Reading the interface of a minibinder against a bacterial RidA family protein

The starting design is a helical minibinder of 84 residues that rests its third and fourth helices against loops of the target, a bacterial RidA family protein. Every structure and binding outcome here is a computed prediction, with no experiment behind it.

Target: MKRINTKKAPEAIGPYVQGVKFNNMIVTSGQLPINADVGIIESASVKEQTYRSLTNIKNILEEGGGQIKDIVKTTVYLQHMDDFAEMNEVYDEFFKGMQCPARTTVEVAKLPMDALVEIEAMAILEGEK

Starting binder: SPRRRRTAEEFVAFLRRLAAGEDPSVVERDFYAWLARNPDVRWRYELPFLYPLHRVRNRDDLSPEEKKKAIREAIEAVRARAAR

Modelled complex:
């Protein structure tokens, strides 16, 4: 089992890791839309935050040897369900041209750092046996 | 809100102390004392404090100027978010 650690995604400050690889499966921690270079959430836009959270996931997957197309499940945590359409617009563009993963979307009572969105992912690397 | 702007500036003051090279353990102690007095904003400010603290303590691969630049960018972002 391999713990994934990359400086291209927000550092895991606490009792957790960015992601774990076991055989051909990678799971990520929930990704807040943090700019890894600065350690803050720069934008108040749910669209920009969605893009950043997905990009953080992408960077974790790539460090583990995976790609976005390998994602089979996402969970999207929204601060406000009214943001669903804007989140979905960015999400749709991010997976454009790929088979879409299974998805859960829920509204939560509170996200850290005034985040509007947090996303976690599970990937299965094709061709690995 | 006026309260959000006030607490944002109080938080920024901790980031400025880190950027000025003050002993990070002293800044950390004072920050958590501030959080104890302001528990309703912990969800907002704890992680944004921990990232520059971690950099100051552990990122020997970053120059002092790189660390200061990241802190200045964080301050600008905190202020921009509080102005909305």
């Amino acid at each position: 089992m391999k713990r994934i650690n990359t400086k291209k995604a927000p550092e895991a400050i606490g009792p957790y890791v960015q992601g774990v690889k076991f055989n051909n499966m990678i799971v990520t921690s929930g990704q807040l839309p943090i700019n890894a270079d600065v350690g803050i959430i720069e934008s108040a836009s749910v669209k920009e935050q969605t893009y950043r959270s997905l990009t953080n996931i992408k960077n974790i997957l790539e460090e583990g040897g995976g790609q976005i197309k390998d994602i089979v499940k996402t969970t999207v945590y929204l601060q406000h369900m009214d943001d669903f359409a804007e989140m979905n617009e960015v999400y749709d563009e991010f997976f454009k041209g790929m088979q879409c993963p299974a998805r859960t979307t829920v509204e939560v009572a509170k996200l850290p750092m005034d985040a509007l969105v947090e996303i976690e992912a599970m990937a299965i690397l094709e061709g690995e046996k | 809100s006026p309260r959000r702007r006030r607490t944002a500036e109080e938080f920024v003051a901790f980031l400025r102390r880190l950027a000025a090279g003050e002993d990070p353990s002293v800044v950390e102690r004072d920050f958590y004392a501030w959080l104890a007095r302001n528990p309703d904003v912990r969800w907002r400010y704890e992680l944004p404090f921990l990232y520059p603290l971690h950099r100051v303590r552990n990122r020997d691969d970053l120059s002092p100027e790189e660390k200061k630049k990241a802190i200045r960018e964080a301050i600008e972002a905190v202020r921009a978010r509080a102005a909305r």

On binder helix 3, W43, L47 and P48 gather around the target's K110 to D114 loop, while R4 and R44 form salt bridges with target D114. Further along, binder L50, Y51 and H54 meet target I13, and R55 hydrogen bonds to the target backbone from A36 to V38. Helix 4 runs past target V38, I40 and A44. Each trial mutates the parent, meaning the best design so far, and is compared with it. Mutated positions always belong to the binder.

Trial 1 is E73->F on helix 4. With it in place, predicted binding stays about level. The glutamate touches target V38, and the phenylalanine reaches I40 and E42 as well. However, binder A77 loses target I40 and R81 loses its hydrogen bond to the I41 backbone, so gains and losses may cancel. The parent is kept.

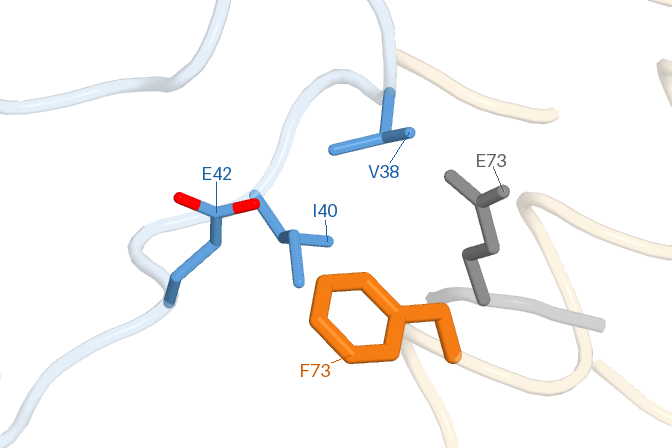
E73->F beside target V38, I40 and E42, with the old side chain gray, the new one orange and target residues blue. Here and below, any dashes link polar atoms that lie close in one sampled model; the text goes by what most predictions agree on, which may be fewer bonds.

Trial 2 pairs W43->Y on helix 3 with E73->V. Predicted binding under these mutations is improved. Tyrosine keeps the backbone-to-backbone hydrogen bond with target M113, gives up L111 and adds a hydrogen bond to D114. Valine sets a nonpolar side chain against target V38, plausibly a better match than a carboxylate, and binder A70 joins it there. Credit cannot be divided, and both mutations carry forward.

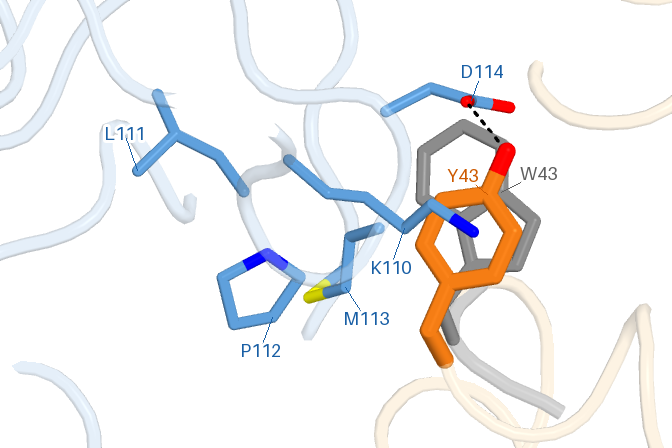
W43->Y with target residues K110 to D114.

Trial 3 tries A77->Y on helix 4. With it, the model suggests, the binder may well bind more avidly. Alanine touches only target I40, whereas tyrosine lies against I40, I41 and M113 and hydrogen bonds to the M113 backbone. Bridging these loops apparently outweighs losses elsewhere, including R55's bond to the target D37 backbone. This gain belongs to a single mutation, and Y77 joins the parent.

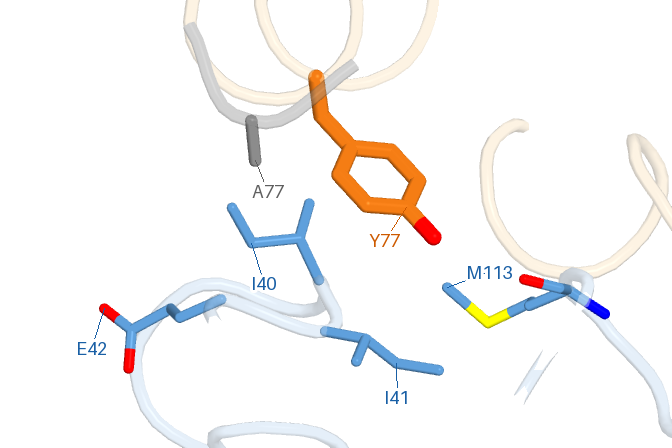
A77->Y among target I40, I41, E42 and M113.

Trial 4 combines R55->H on helix 3 and R81->N on helix 4. With these in place, predicted binding falls. In the parent, the arginines hydrogen bond to the target backbone at A36 and I41 respectively. Histidine only leans on V38, and asparagine just grazes M113 and D114. The shorter side chains probably lack the reach, and binder Y77 also loses target I40 and M113. Neither mutation is kept.

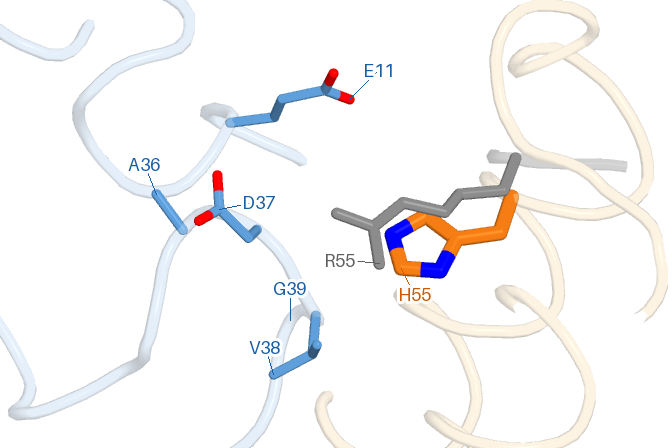
R55->H near target E11 and A36 to G39.

Trial 5 is P48->Q on helix 3. Binding under this mutation is predicted to be roughly preserved. Glutamine keeps proline's contact with target M113 and adds a hydrogen bond to its backbone. Meanwhile, binder Y43 loses its bond to target D114 and R55 its bond to A36, which may offset the addition. The parent stands.

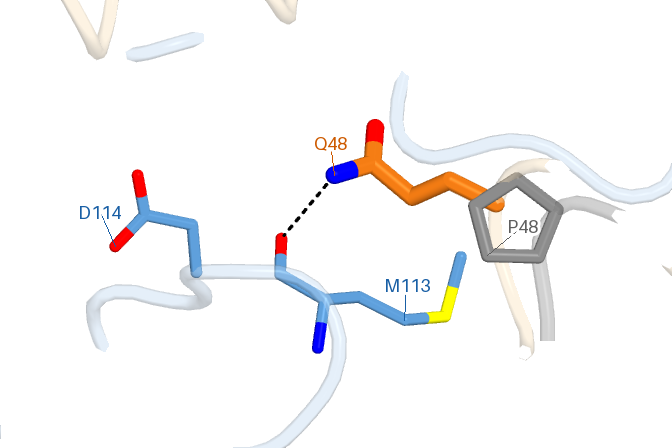
P48->Q next to target M113 and D114.

Trial 6 brings together R29->A on helix 2 with L47->G and R55->V on helix 3. With these, the binder is expected to bind far less avidly, and its pose shifts. Position 29 has no lasting contact either way. Glycine all but abandons leucine's contact with target M113 and may loosen the helix, while valine trades the A36 backbone bond for a faint touch on V38. Either loss could be responsible, and the set is dropped.

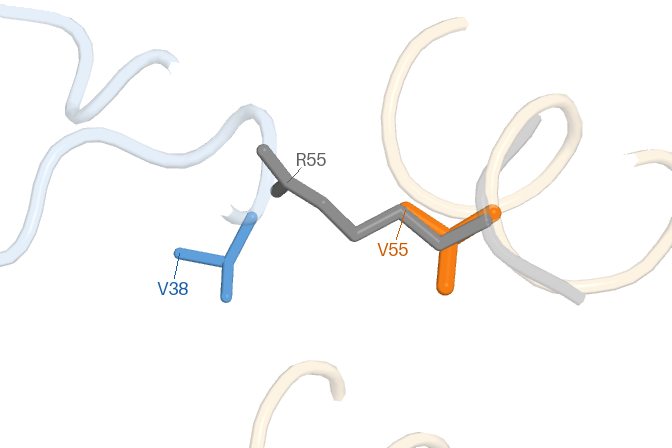
R55->V near target V38, with the old binder laid onto the new pose.

Trial 7 makes F14->L on helix 1. With it in place, computed binding stays about level. Neither side chain holds a contact with the target, and the swap of one hydrophobic residue for another appears tolerated. The parent keeps F14.

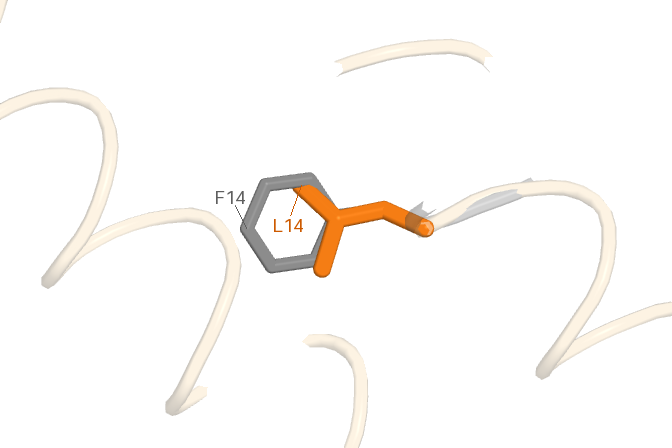
F14->L, with no target residue close enough to be drawn.

Trial 8 combines E28->K and R29->A on helix 2 with Y43->W. Predicted binding under this set is impaired. The helix 2 positions stay off the interface. Tryptophan keeps target K110 and the M113 backbone bond and picks up P112, but loses tyrosine's contact and hydrogen bond with D114. That agrees with trial 2, although indirect effects from helix 2 cannot be excluded. The parent is unchanged.

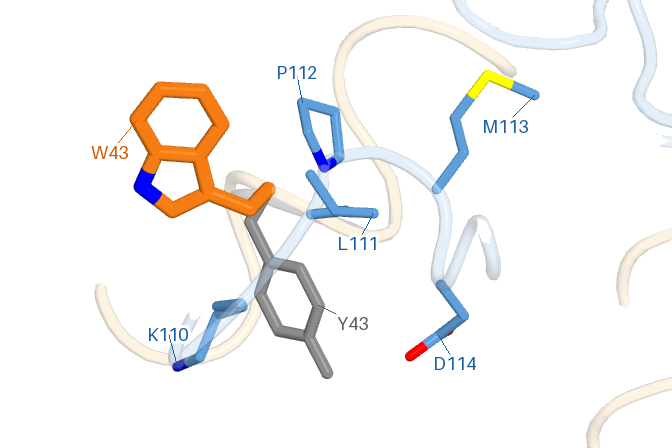
Y43->W with target residues K110 to D114.

Trial 9 pairs Y43->F with L50->I, both on helix 3. With them, the binder may well bind less avidly, according to the prediction. Phenylalanine keeps tyrosine's packing but has no hydroxyl to bond with target D114. Isoleucine touches target I13 just as leucine does. The missing hydroxyl is the visible difference, though a beta-branched residue may also suit the helix less well. Both are discarded.

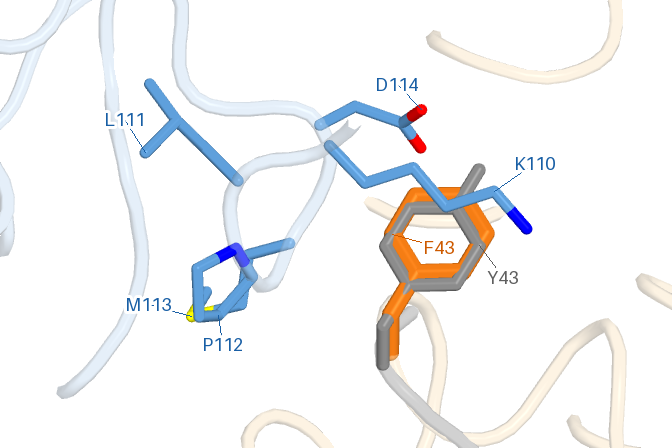
Y43->F with target residues K110 to D114.

Trial 10 makes Y43->W, R55->I and Y77->R. With these in place, predicted binding falls steeply, and the model cannot place the binder reliably, so the new contacts are unknown. The set replaces side chains that hydrogen bond to target D114, A36 and M113, and disturbing all those anchors together is probably too much. The parent stays.

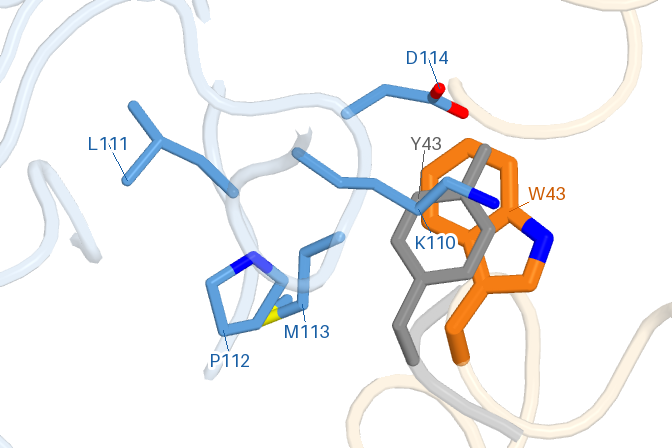
Y43->W shown with target residues K110 to D114.

Trial 11 pairs L47->I with R59->E, in the loop after helix 3. Binding under these mutations is predicted to be impaired. Isoleucine still meets target M113. R59 has a salt bridge with target E11 despite lying near the positive K7, and glutamate holds no contact at all. Losing that bridge is the likelier cause, though it is not tested alone. Neither is kept.

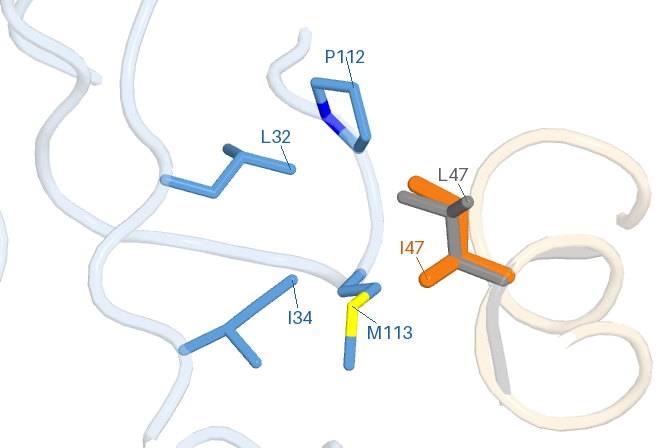
L47->I near target L32, I34, P112 and M113.

Trial 12 combines V12->I on helix 1 with P48->Q and Y51->R on helix 3. With these, the binder is predicted to bind more avidly. Position 12 stays off the target, and Q48 again bonds to the M113 backbone. Arginine keeps tyrosine's bond to the target E11 backbone and its contacts with I13 and I34, leaves G39 and reaches M113. Binder R55 regains the target D37 backbone, while Y43 loses its D114 bond, so that bond is evidently dispensable here.

Since P48->Q alone changes little, R51 or its pairing with Q48 is the likely source, with I12 not ruled out. All three enter the parent.

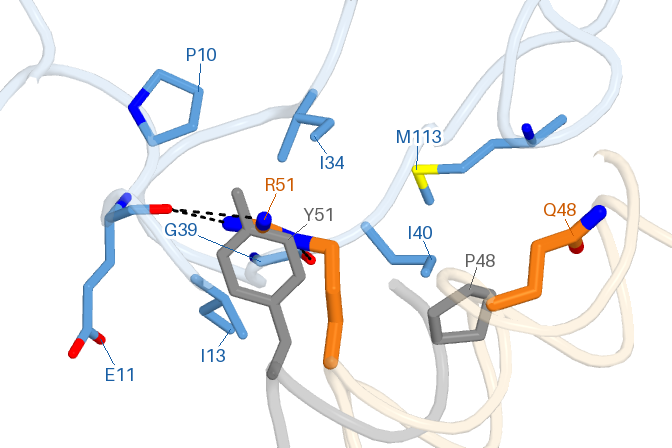
Y51->R and P48->Q among target P10, E11, I13, I34, G39, I40 and M113.

Trial 13 tries Y43->N and R44->Y on helix 3. With them in place, predicted binding falls sharply. Asparagine retains target K110 and the M113 backbone bond, but offers much less surface than a ring. Y44 touches target D114 without arginine's salt bridge. Binder Y77 also loses its bond to M113, so the fit around this loop seems disturbed more widely. The pair is dropped.

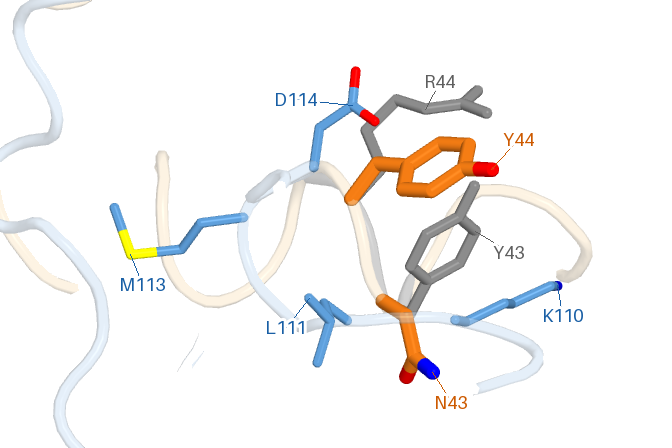
Y43->N and R44->Y beside target K110, L111, M113 and D114.

Trial 14 makes Q48->A, L50->R and Y77->A. Computed binding under this set is severely impaired. A48 still touches target M113 but loses the hydrogen bond, and R50 gains a contact with I13. A77 gives up tyrosine's contact with S43 and its bonds to the M113 and D114 backbone, scarcely reaching I41 and E42. Binder R81 loses its D114 salt bridge too. Given trial 3, removing Y77 is probably a major cause. The parent stands.

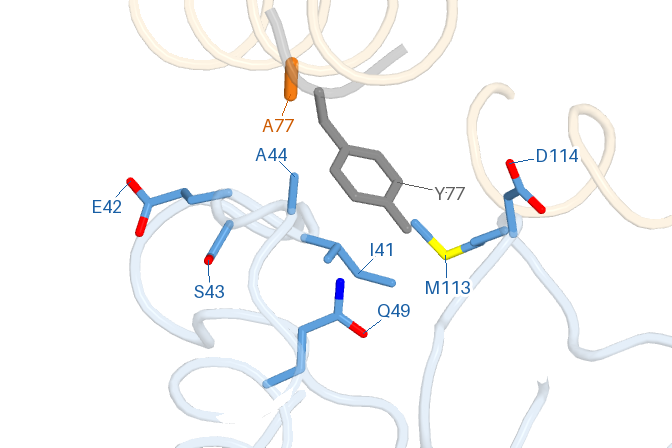
Y77->A near target I41 to A44, Q49, M113 and D114.

Trial 15 combines R44->M and P52->D on helix 3 with R84->Q at the C-terminus. With these, the binder is expected to bind much as before. Methionine keeps touching target D114 without the salt bridge, and position 52 still only brushes I40. Q84 exchanges a salt bridge with target D83 for a bond to the A44 backbone. R44's charge thus looks replaceable in this setting, which suggests its loss alone does not explain trial 13. Nothing carries forward.

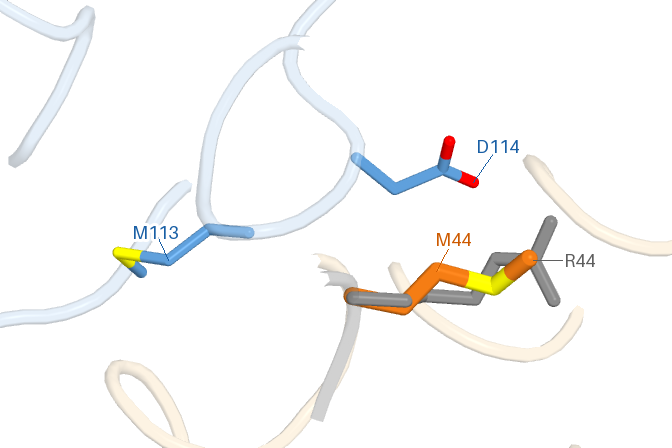
R44->M next to target M113 and D114.

Trial 16 is K69->R on helix 4. With it in place, predicted binding stays about level. Lysine skims target V38, and arginine skims V38 and E42 without forming a salt bridge. A charge-preserving swap at the rim seems to matter little, and K69 stays.

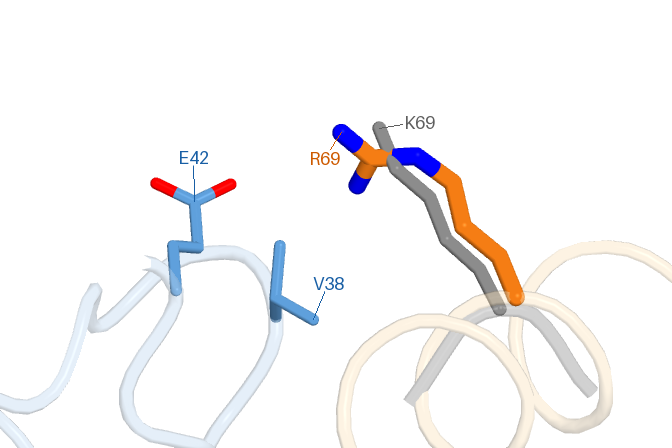
K69->R near target V38 and E42.

Trial 17 makes R55->K, Y77->L and R84->K. Predicted binding under these mutations is badly impaired, and no trustworthy placement emerges to show new contacts. In the parent, R55 bonds to the target backbone at D37 and V38, Y77 bonds to it at M113 and D114, and R84 pairs with D83. Lysine lacks arginine's broad hydrogen-bonding group and leucine has no hydroxyl, so preserving charge and hydrophobicity is apparently not enough. The set is dropped.

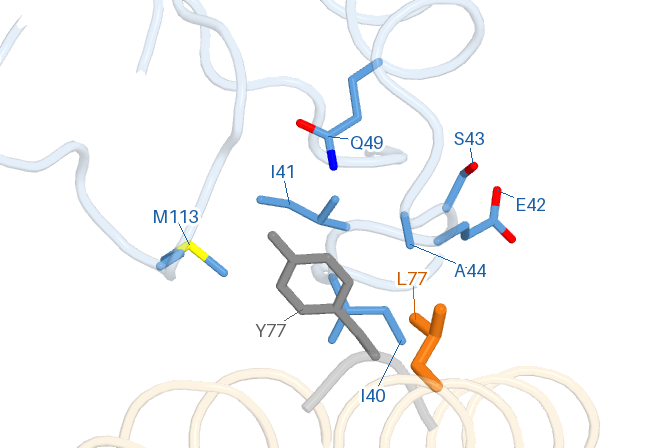
Y77->L shown with target I40 to A44, Q49 and M113.

Trial 18 combines L47->F, R81->N and R84->E. With these, the binder is predicted to bind far less avidly, and its position on the target is too uncertain to read. Phenylalanine may crowd target M113, where leucine fits. Asparagine is unlikely to reproduce R81's contacts with A44 and L116 or its salt bridge with D114, and glutamate could repel target D83. These possibilities cannot be separated, and none of the mutations is kept.

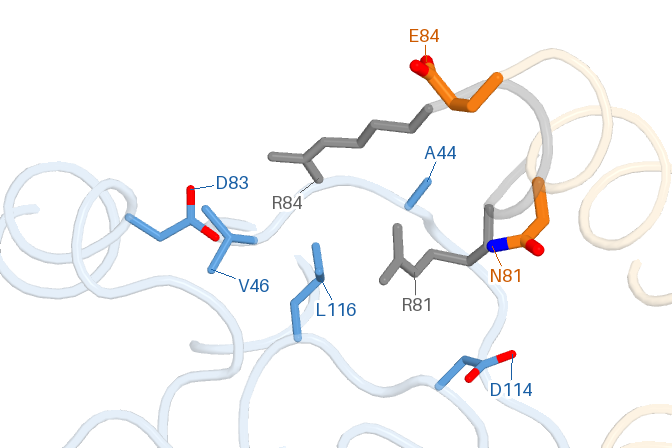
R81->N and R84->E shown with target A44, V46, D83, D114 and L116.

The best design overall comes from trial 12 and carries V12->I, W43->Y, P48->Q, Y51->R, E73->V and A77->Y. It is predicted to bind far better than the start, with a confidently modelled interface.

Final binder: SPRRRRTAEEFIAFLRRLAAGEDPSVVERDFYAWLARNPDVRYRYELQFLRPLHRVRNRDDLSPEEKKKAIRVAIEYVRARAAR

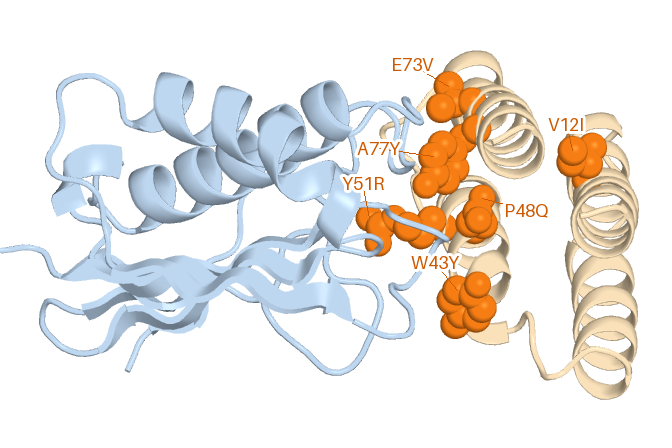
The whole final complex, with the target pale blue, the binder pale orange and side chains that differ from the start as orange spheres.

For this target, the predictions favor surrounding M113 and D114 with side chains that combine packing and hydrogen bonds to the target backbone. Tyrosine at binder position 77 has the clearest support. Around it, the favored arrangement is tyrosine at 43, leucine at 47, glutamine at 48 and arginine at 81, although Q48 brings no gain by itself.

Elsewhere, the predictions favor long arginines: R51 between target E11, I13 and M113, R55 at the D37 and V38 backbone, and R59 paired with E11. Target V38 and I40 are well served by compact nonpolar residues at binder positions 70, 73 and 74, and a large ring at 73 offers no predicted advantage. Positions 14, 44, 52, 69 and 84 tolerate at least some substitutions.

The changes to avoid are replacing Y43 or Y77, shortening R55 or R81, reversing the charge at 59 and altering L47. Those warnings come mostly from combined mutations, so they mark the likely supports of the interface without establishing how much each one contributes.